# Designing a nanobody against the sulfurtransferase GlpE

A catalytic cysteine, which carries sulfur in the thiosulfate sulfurtransferase GlpE of Gammaproteobacteria, lay in a loop at the site chosen for this nanobody.

Target sequence: METFTEITPEQAFELVENEGGTLCDIRDARRYAYSHAQEAFHLTNESYGHLLDEVDYDEPLIIMCYHGVSSRNTAQFLVEQGFEQVYSVKGGFDGWVHAGLPIETAY

Starting nanobody: QVQLQESGGGLVQAGGSLRLSCAASGSSINKYDFDWDRQAPGKQRELVATIFDNGRTMYADSVKGRFTISRDNAKNTVYLQMNSLKPEDTAVYYCNAFTDDIEDEPLEYWGQGTQVTVSS

Backbone model:
Amino acid sequence: METFTEITPEQAFELVENEGGTLCDIRDARRYAYSHAQEAFHLTNESYGHLLDEVDYDEPLIIMCYHGVSSRNTAQFLVEQGFEQVYSVKGGFDGWVHAGLPIETAY
Amino acid sequence: QVQLQESGGGLVQAGGSLRLSCAASGSSINKYDFDWDRQAPGKQRELVATIFDNGRTMYADSVKGRFTISRDNAKNTVYLQMNSLKPEDTAVYYCNAFTDDIEDEPLEYWGQGTQVTVSS
């Protein structure tokens, strides 16, 4: 696969719940801690190695930012690293909340 | 390059109100989301309210119903209306602009803060 797929927040939720997808939030730590999508892994330069240890290249990876713009770049990077099913969430976390999907706070 | 200047802080009695302003210069705020954060002495900075570029808002539970964040893109300014103030609202309040929607720009900018002191 040479590129990622853009999906809606609802489609991202279905991948996580039903297809073993890993939802990655690339927003800064403060905003992630305040509120994030349920079960979202906080993907940073520091946590990337942990992601590589936990997720096989054939498992779905779903990338979320604030508005769905910068997540496309991260998604493309992951495709180039060999991940086979990479998605970017349209509308980012803002869109996730607007869709009424589950959220949690880490503090 | 965006610069942020907060104003409107001061000393107020419990139950009173203040309105904070965050004036932006250097660029339009249209594509930026904004936070107000606060930091009380000896505590970590906490997020108080967010307004997205589309006008949607989120609030910390501790201020919900009392504080209102708003934006006026024409005036390049973001506001925090703080009502029913309590001594525990005492803090330095910071304005923060952020986005993931602009190429070749920093993702975020901070103001220098404005002090709010609520006396009992």

All structures and binding effects described here were computed, and none was measured. Residues are numbered sequentially along each chain, without an antibody numbering scheme. Every swap was made in the nanobody, on the best design so far.

The cysteine, C65, shared its loop with target Y66 and H67. On one side stood the target's helical arginines R30 and R31, with Y34 nearby. On the other ran a helix bearing F93, D94, V97 and H98. The starting nanobody faced the arginines with its acidic D35, D37 and E108, the helix with CDR2, and the cysteine loop with CDR3.

## N54S, R56S and I102A

In CDR2, N54 hydrogen-bonded to target D94 and R56 formed a salt bridge with it, while I102 in CDR3 had no lasting contact. The candidate was superior by the score, and all three swaps were kept. S54 held D94 through two kinds of hydrogen bond, one involving backbone, and S56 bonded to target H98. Small hydroxyl groups may suit this helix, although no swap was tested alone.

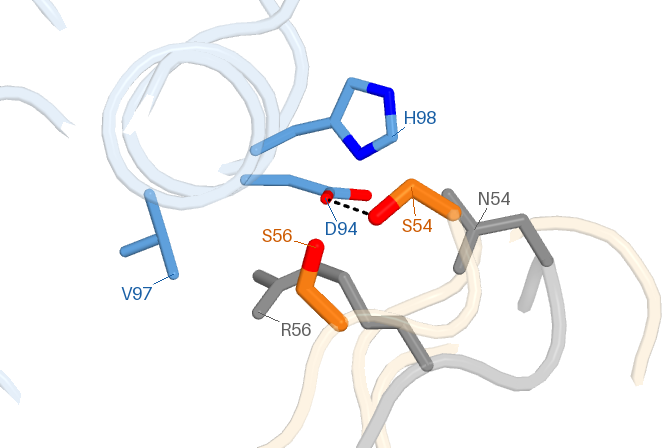
R56S and N54S beside target D94, V97 and H98, with old side chains gray, new ones orange and target residues blue. Dashes in these pictures mark polar contacts in a single prediction; the text follows the consensus of the predictions, so the two can differ.

## M58I

M58 in CDR2 rested against target S35. With isoleucine, predicted affinity was about the same, so methionine stayed. I58 also touched target Y34, F93 and V97, but hydrogen bonds were lost elsewhere, perhaps offsetting the broader packing.

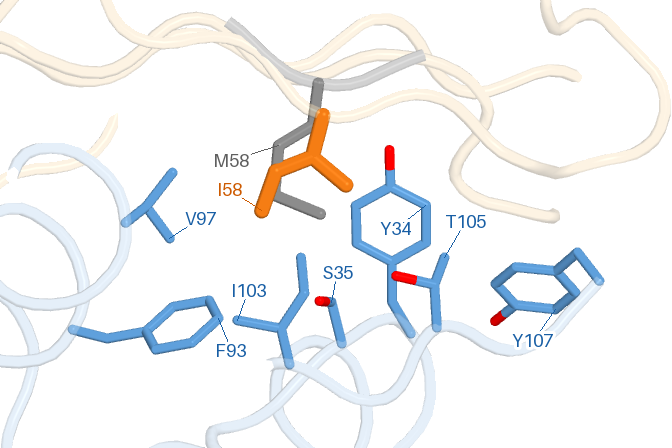
M58I among target Y34, S35, F93 and V97.

## K31L, F98Y and D100V

K31 in CDR1 grazed target H67. In CDR3, F98 lay against target R31 and Y66, while D100 packed into the cysteine loop and hydrogen-bonded to the backbone of H67 and S70. This candidate was inferior by the score. L31 made no lasting contact, Y98 kept the same neighbors, and V100 touched only Y66. Valine's side chain cannot accept hydrogen bonds, a plausible cause of the decline.

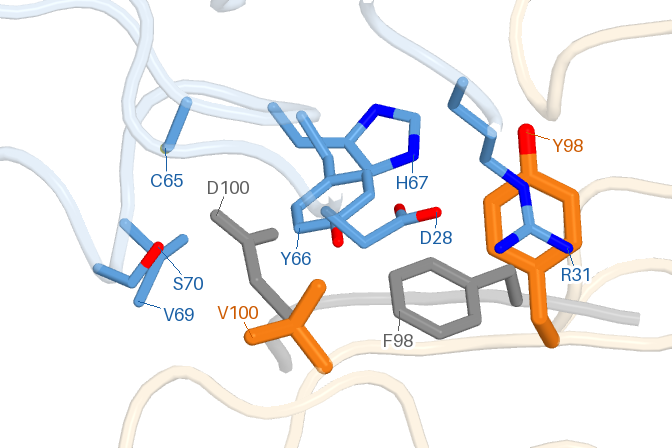
D100V and F98Y near target R31, Y66, H67 and S70.

## D33S

D33 in CDR1 hydrogen-bonded to target H67 and sat near the like charge of target D94. Predicted affinity was far lower with serine. S33 still bonded to H67, so the contacts explain little. A carboxylate may partner the histidine better, or may help position CDR2, which lost contacts with target D94 and V97.

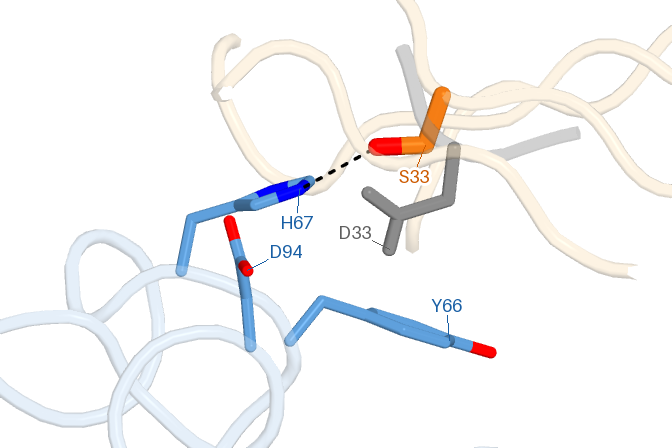
D33S beside target Y66, H67 and D94.

## F52E, F98E and D100L

F52 in CDR2 covered target F93, D94 and V97, F98 leaned on target R31 and Y66, and D100 bonded to the cysteine loop. The candidate proved far inferior by the score, and no reliable binding arrangement emerged. Charging two packing positions while making a polar anchor hydrophobic probably mismatched the surface, but the effects could not be separated.

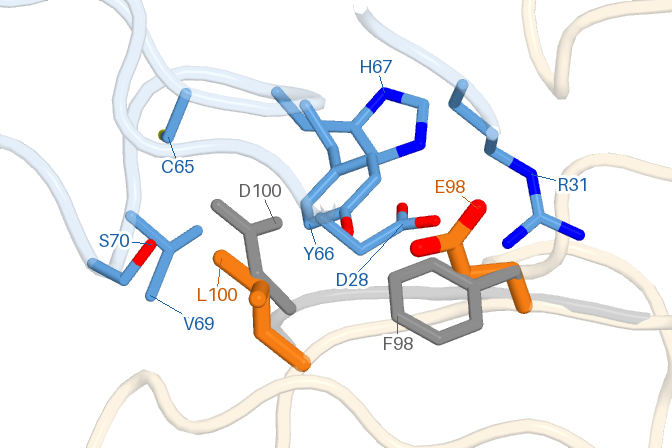
D100L and F98E laid onto the earlier design's pose, near target R31, Y66, H67 and S70.

## K31H and S54Y

K31 only brushed target H67, whereas S54 hydrogen-bonded to target D94. Together these swaps left predicted affinity much lower. H31 remained peripheral, and Y54 lay across target D94, G95 and H98 without serine's bonds. Trading short polar contacts for a bulky ring was the likelier problem.

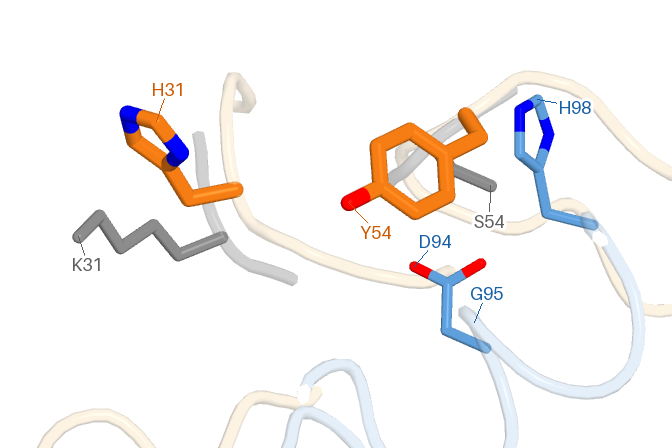
S54Y and K31H, with target D94, G95 and H98.

## M58Y

M58 again began in contact with target S35. By the score, the tyrosine candidate was far inferior. Y58 bonded to the backbone of target Y34 and packed against S35 and I103, but binder D53 and S54 lost backbone hydrogen bonds with target D94. Unlike isoleucine, the large ring may have unseated CDR2.

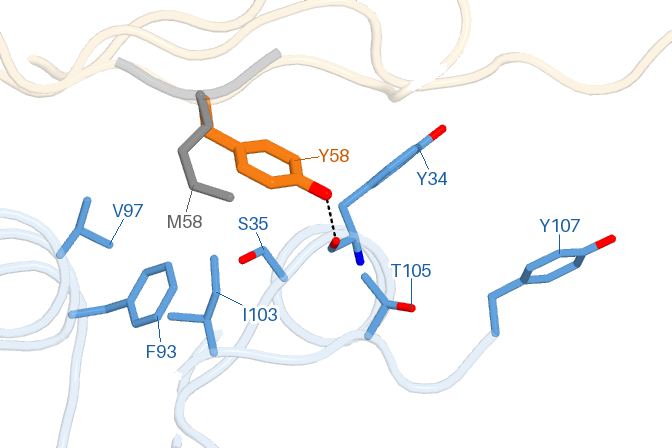
M58Y among target Y34, S35, V97 and I103.

## F52L and D100P

F52 packed against the target's F93 helix, and D100 bonded to the backbone of target H67 and S70. Predicted affinity came out far lower, and the nanobody shifted on the target. L52 now met Y66, H67 and D94, while P100 touched only H67. Weakening two separate footholds probably allowed the movement.

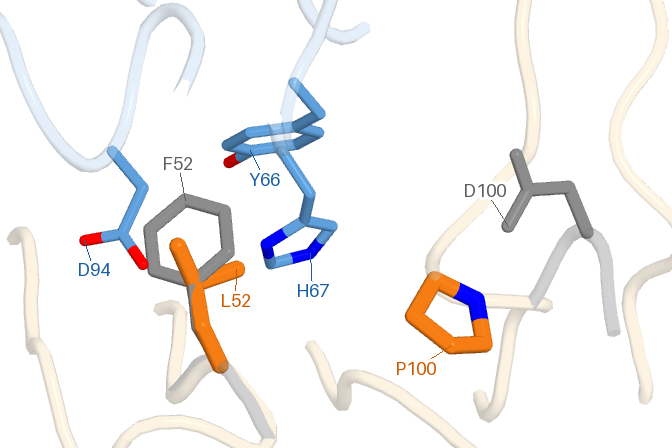
D100P and F52L near target Y66, H67 and D94, with the old binder laid onto the new pose.

## M58F and N96Y

M58 touched target S35, and N96 in CDR3 hydrogen-bonded to target R31. The pair was inferior by a wide margin in the score. F58 packed against target Y34, V97 and I103, and Y96 against R30. R31 lost both its bond to position 96 and its salt bridge with binder E108. Either those losses or another ring at 58 could have been responsible.

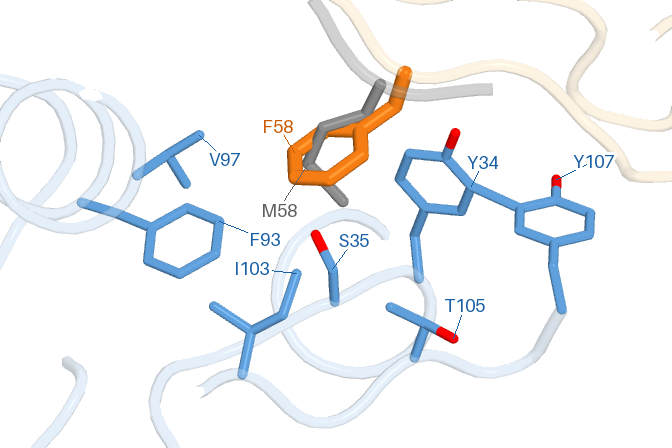
M58F among target Y34, S35, V97 and I103.

## P106Y

P106 in CDR3 had no persistent contact with the target. Tyrosine gave higher predicted affinity and was carried forward. Y106 hydrogen-bonded to target R31 and packed against Y66, while binder D104 gained a bond to target N73. A ring tipped with a hydroxyl seems suited to neighboring aromatic and basic residues, and removing proline may also have let the loop adjust.

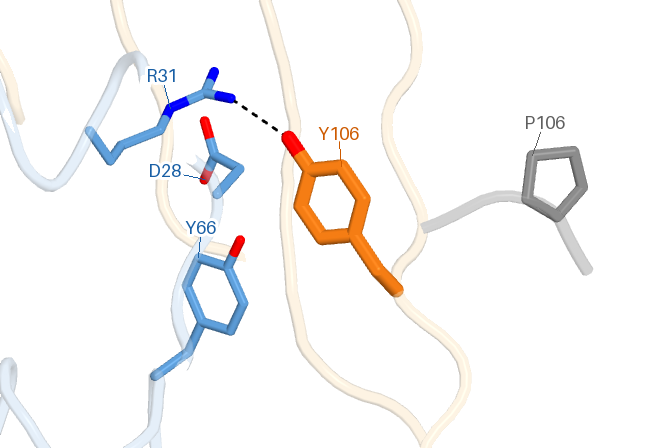
P106Y near target D28, R31 and Y66, with the old binder laid onto the new pose.

## S56I

S56 hydrogen-bonded to target H98. This single swap made the candidate far inferior by the score. I56 packed against target V97 instead, and binder D53 lost its backbone bond with target D94. Hydrophobic contact apparently could not replace a polar partner for the histidine.

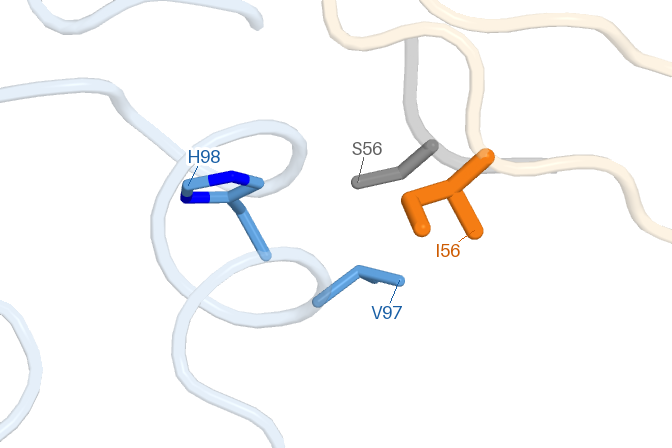
S56I beside target V97 and H98.

## D100M

By now D100 hydrogen-bonded to the backbone of target H67, V69 and S70, and to the H67 and S70 side chains. Predicted affinity was much lower with methionine, which merely packed against Y66 and S70. This swap isolated position 100, supporting the inference that the loop needs a compact hydrogen-bond acceptor, which valine, leucine and proline also failed to supply.

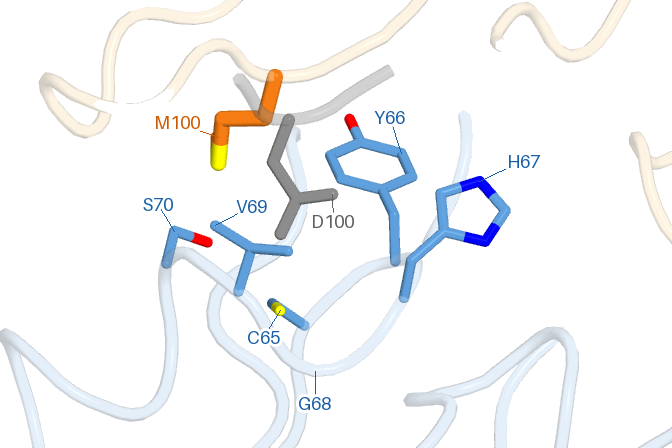
D100M against target C65, Y66, H67, V69 and S70.

## D53R and F98V

D53 in CDR2 made a backbone hydrogen bond with target D94 but brought a like charge close to it. F98 packed against target R31 and Y66. The candidate was superior by the score and became the best design so far. R53 kept the backbone bond and lay against target H67, and V98 retained both neighbors. Binder E108 gained a salt bridge with target R30, although Y106 lost its bond to R31. Relief of charge repulsion may have helped, but so may the smaller residue at 98.

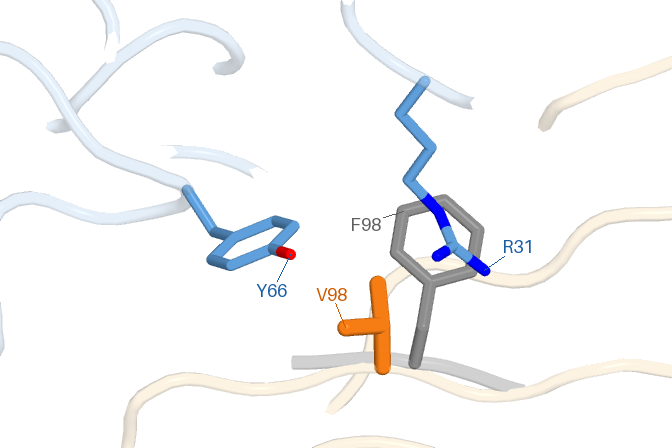
F98V beside target R31 and Y66.

## R53Y, M58F and E108D

R53 contacted target H67 and D94, M58 met target Y34, S35 and V97, and E108 in CDR3 formed salt bridges with target R30 and R31. Predicted affinity was far lower for this candidate. Y53 kept its neighbors without the backbone bond, F58 touched only target I103, and D108 had no lasting contact. Aspartate was probably too short to reach the arginines, though all three positions lost something.

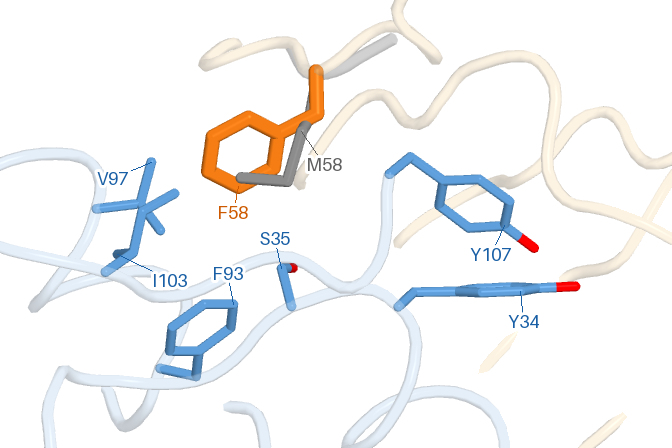
M58F near target Y34, S35, V97 and I103.

## D33H, R53Q and T99D

D33 bonded to target H67, R53 contacted target H67 and D94, and T99 in CDR3 skimmed H67. The score showed the combination to be far inferior. H33 turned to target R31 and Y66, Q53 preserved arginine's contacts, and D99 made none that persisted. Binder D35 also lost its salt bridge with target R30. Given the serine result, replacing D33 was the leading suspect.

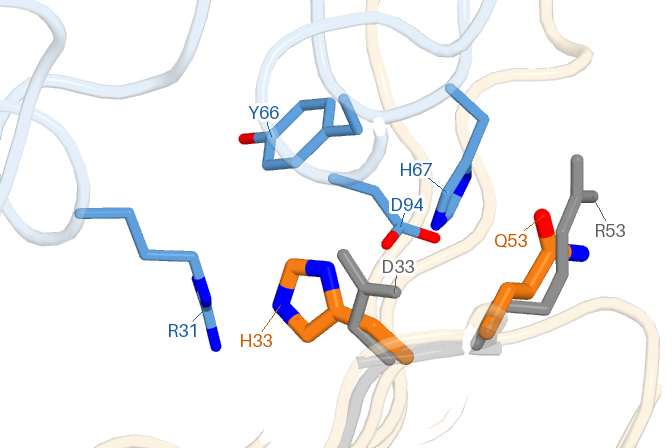
D33H and R53Q among target R31, Y66, H67 and D94.

## M58I, A102S and D104K

M58 lay against target Y34, S35 and V97. In CDR3, A102 grazed target V69 and D104 had no stable contact. The candidate was roughly level by the score and was not adopted. I58 added packing with target F93 and I103, S102 made a backbone hydrogen bond with target N73, and K104 stayed free. As before, extra contacts around isoleucine came without a predicted gain.

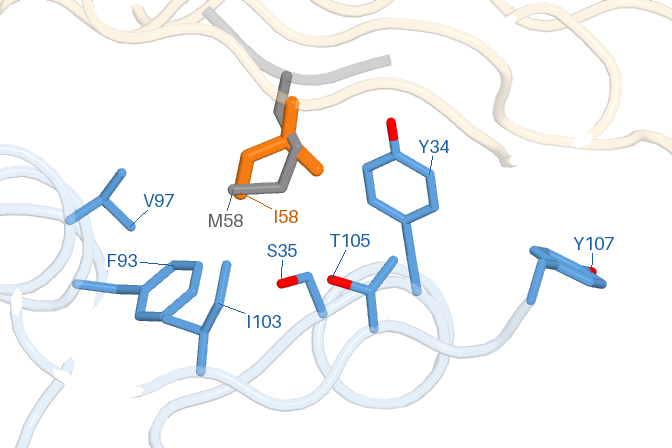
M58I among target Y34, S35, F93, V97 and I103.

## D35E and T50W

D35 in CDR1 formed salt bridges with target R30 and R31, and T50 in CDR2 just reached target Y34. The swaps yielded lower predicted affinity. E35 kept both bridges and W50 packed against R31 and Y34, but binder M58 and D100 lost hydrogen bonds with target Y34 and V69, respectively. The two larger side chains may have crowded the interface.

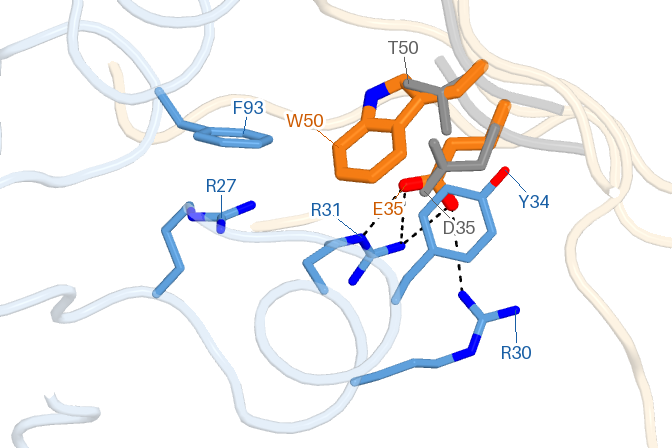
D35E and T50W near target R30, R31 and Y34.

## D33R, D35H and Y59R

D33 bonded to target H67, D35 paired with both target arginines, and Y59 in CDR2 lightly touched target Y34 and Y107. This candidate was far inferior by the score and could not be placed on the target with confidence. Removing two acids and adding two arginines probably spoiled the charge match with R30 and R31.

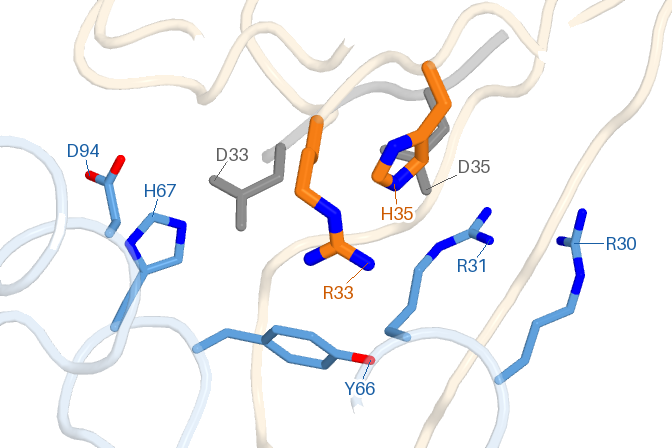
D33R and D35H near target R30, R31, H67 and D94.

## The resulting design

The best design overall carried D53R, N54S, R56S, F98V, I102A and P106Y. Its predicted affinity was far higher than that of the starting nanobody, and its interface was modelled with confidence.

Final nanobody: QVQLQESGGGLVQAGGSLRLSCAASGSSINKYDFDWDRQAPGKQRELVATIFRSGSTMYADSVKGRFTISRDNAKNTVYLQMNSLKPEDTAVYYCNAVTDDAEDEYLEYWGQGTQVTVSS

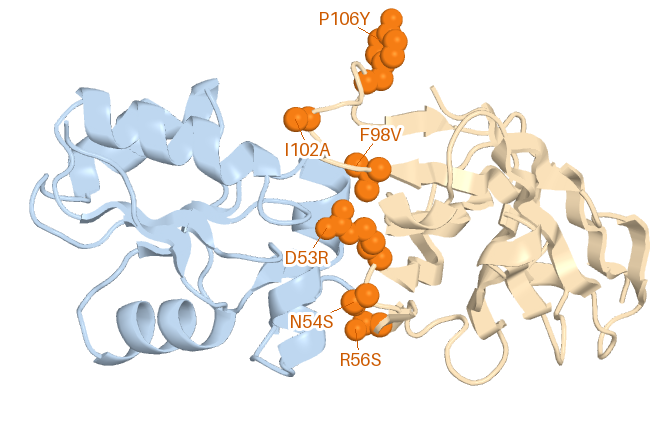
The whole final complex, with the target pale blue, the binder pale orange and side chains that differ from the start as orange spheres.

## What this target wants from a binder

The predictions favored acidic side chains in three places: D100 bonding into the cysteine loop, D33 beside target H67, and D35, D37 and E108 facing target R30 and R31. Every candidate that replaced D33 or D100 fared worse, and each position had a single swap confirming its importance. Near target R31 and Y66, tyrosine at binder position 106 helped on its own, and valine sufficed at 98.

Along the target's D94 helix, the predictions favored small polar residues at binder positions 54 and 56, with F52 retained for packing. Arginine at 53 removed a like charge near D94, though its benefit was never isolated. Position 58 accepted methionine or isoleucine.

The changes to avoid, by these predictions, were aromatic rings at 58, bulky or hydrophobic replacements for the two CDR2 serines, and loss of the acidic anchors. Added packing did not make up for losing those polar contacts.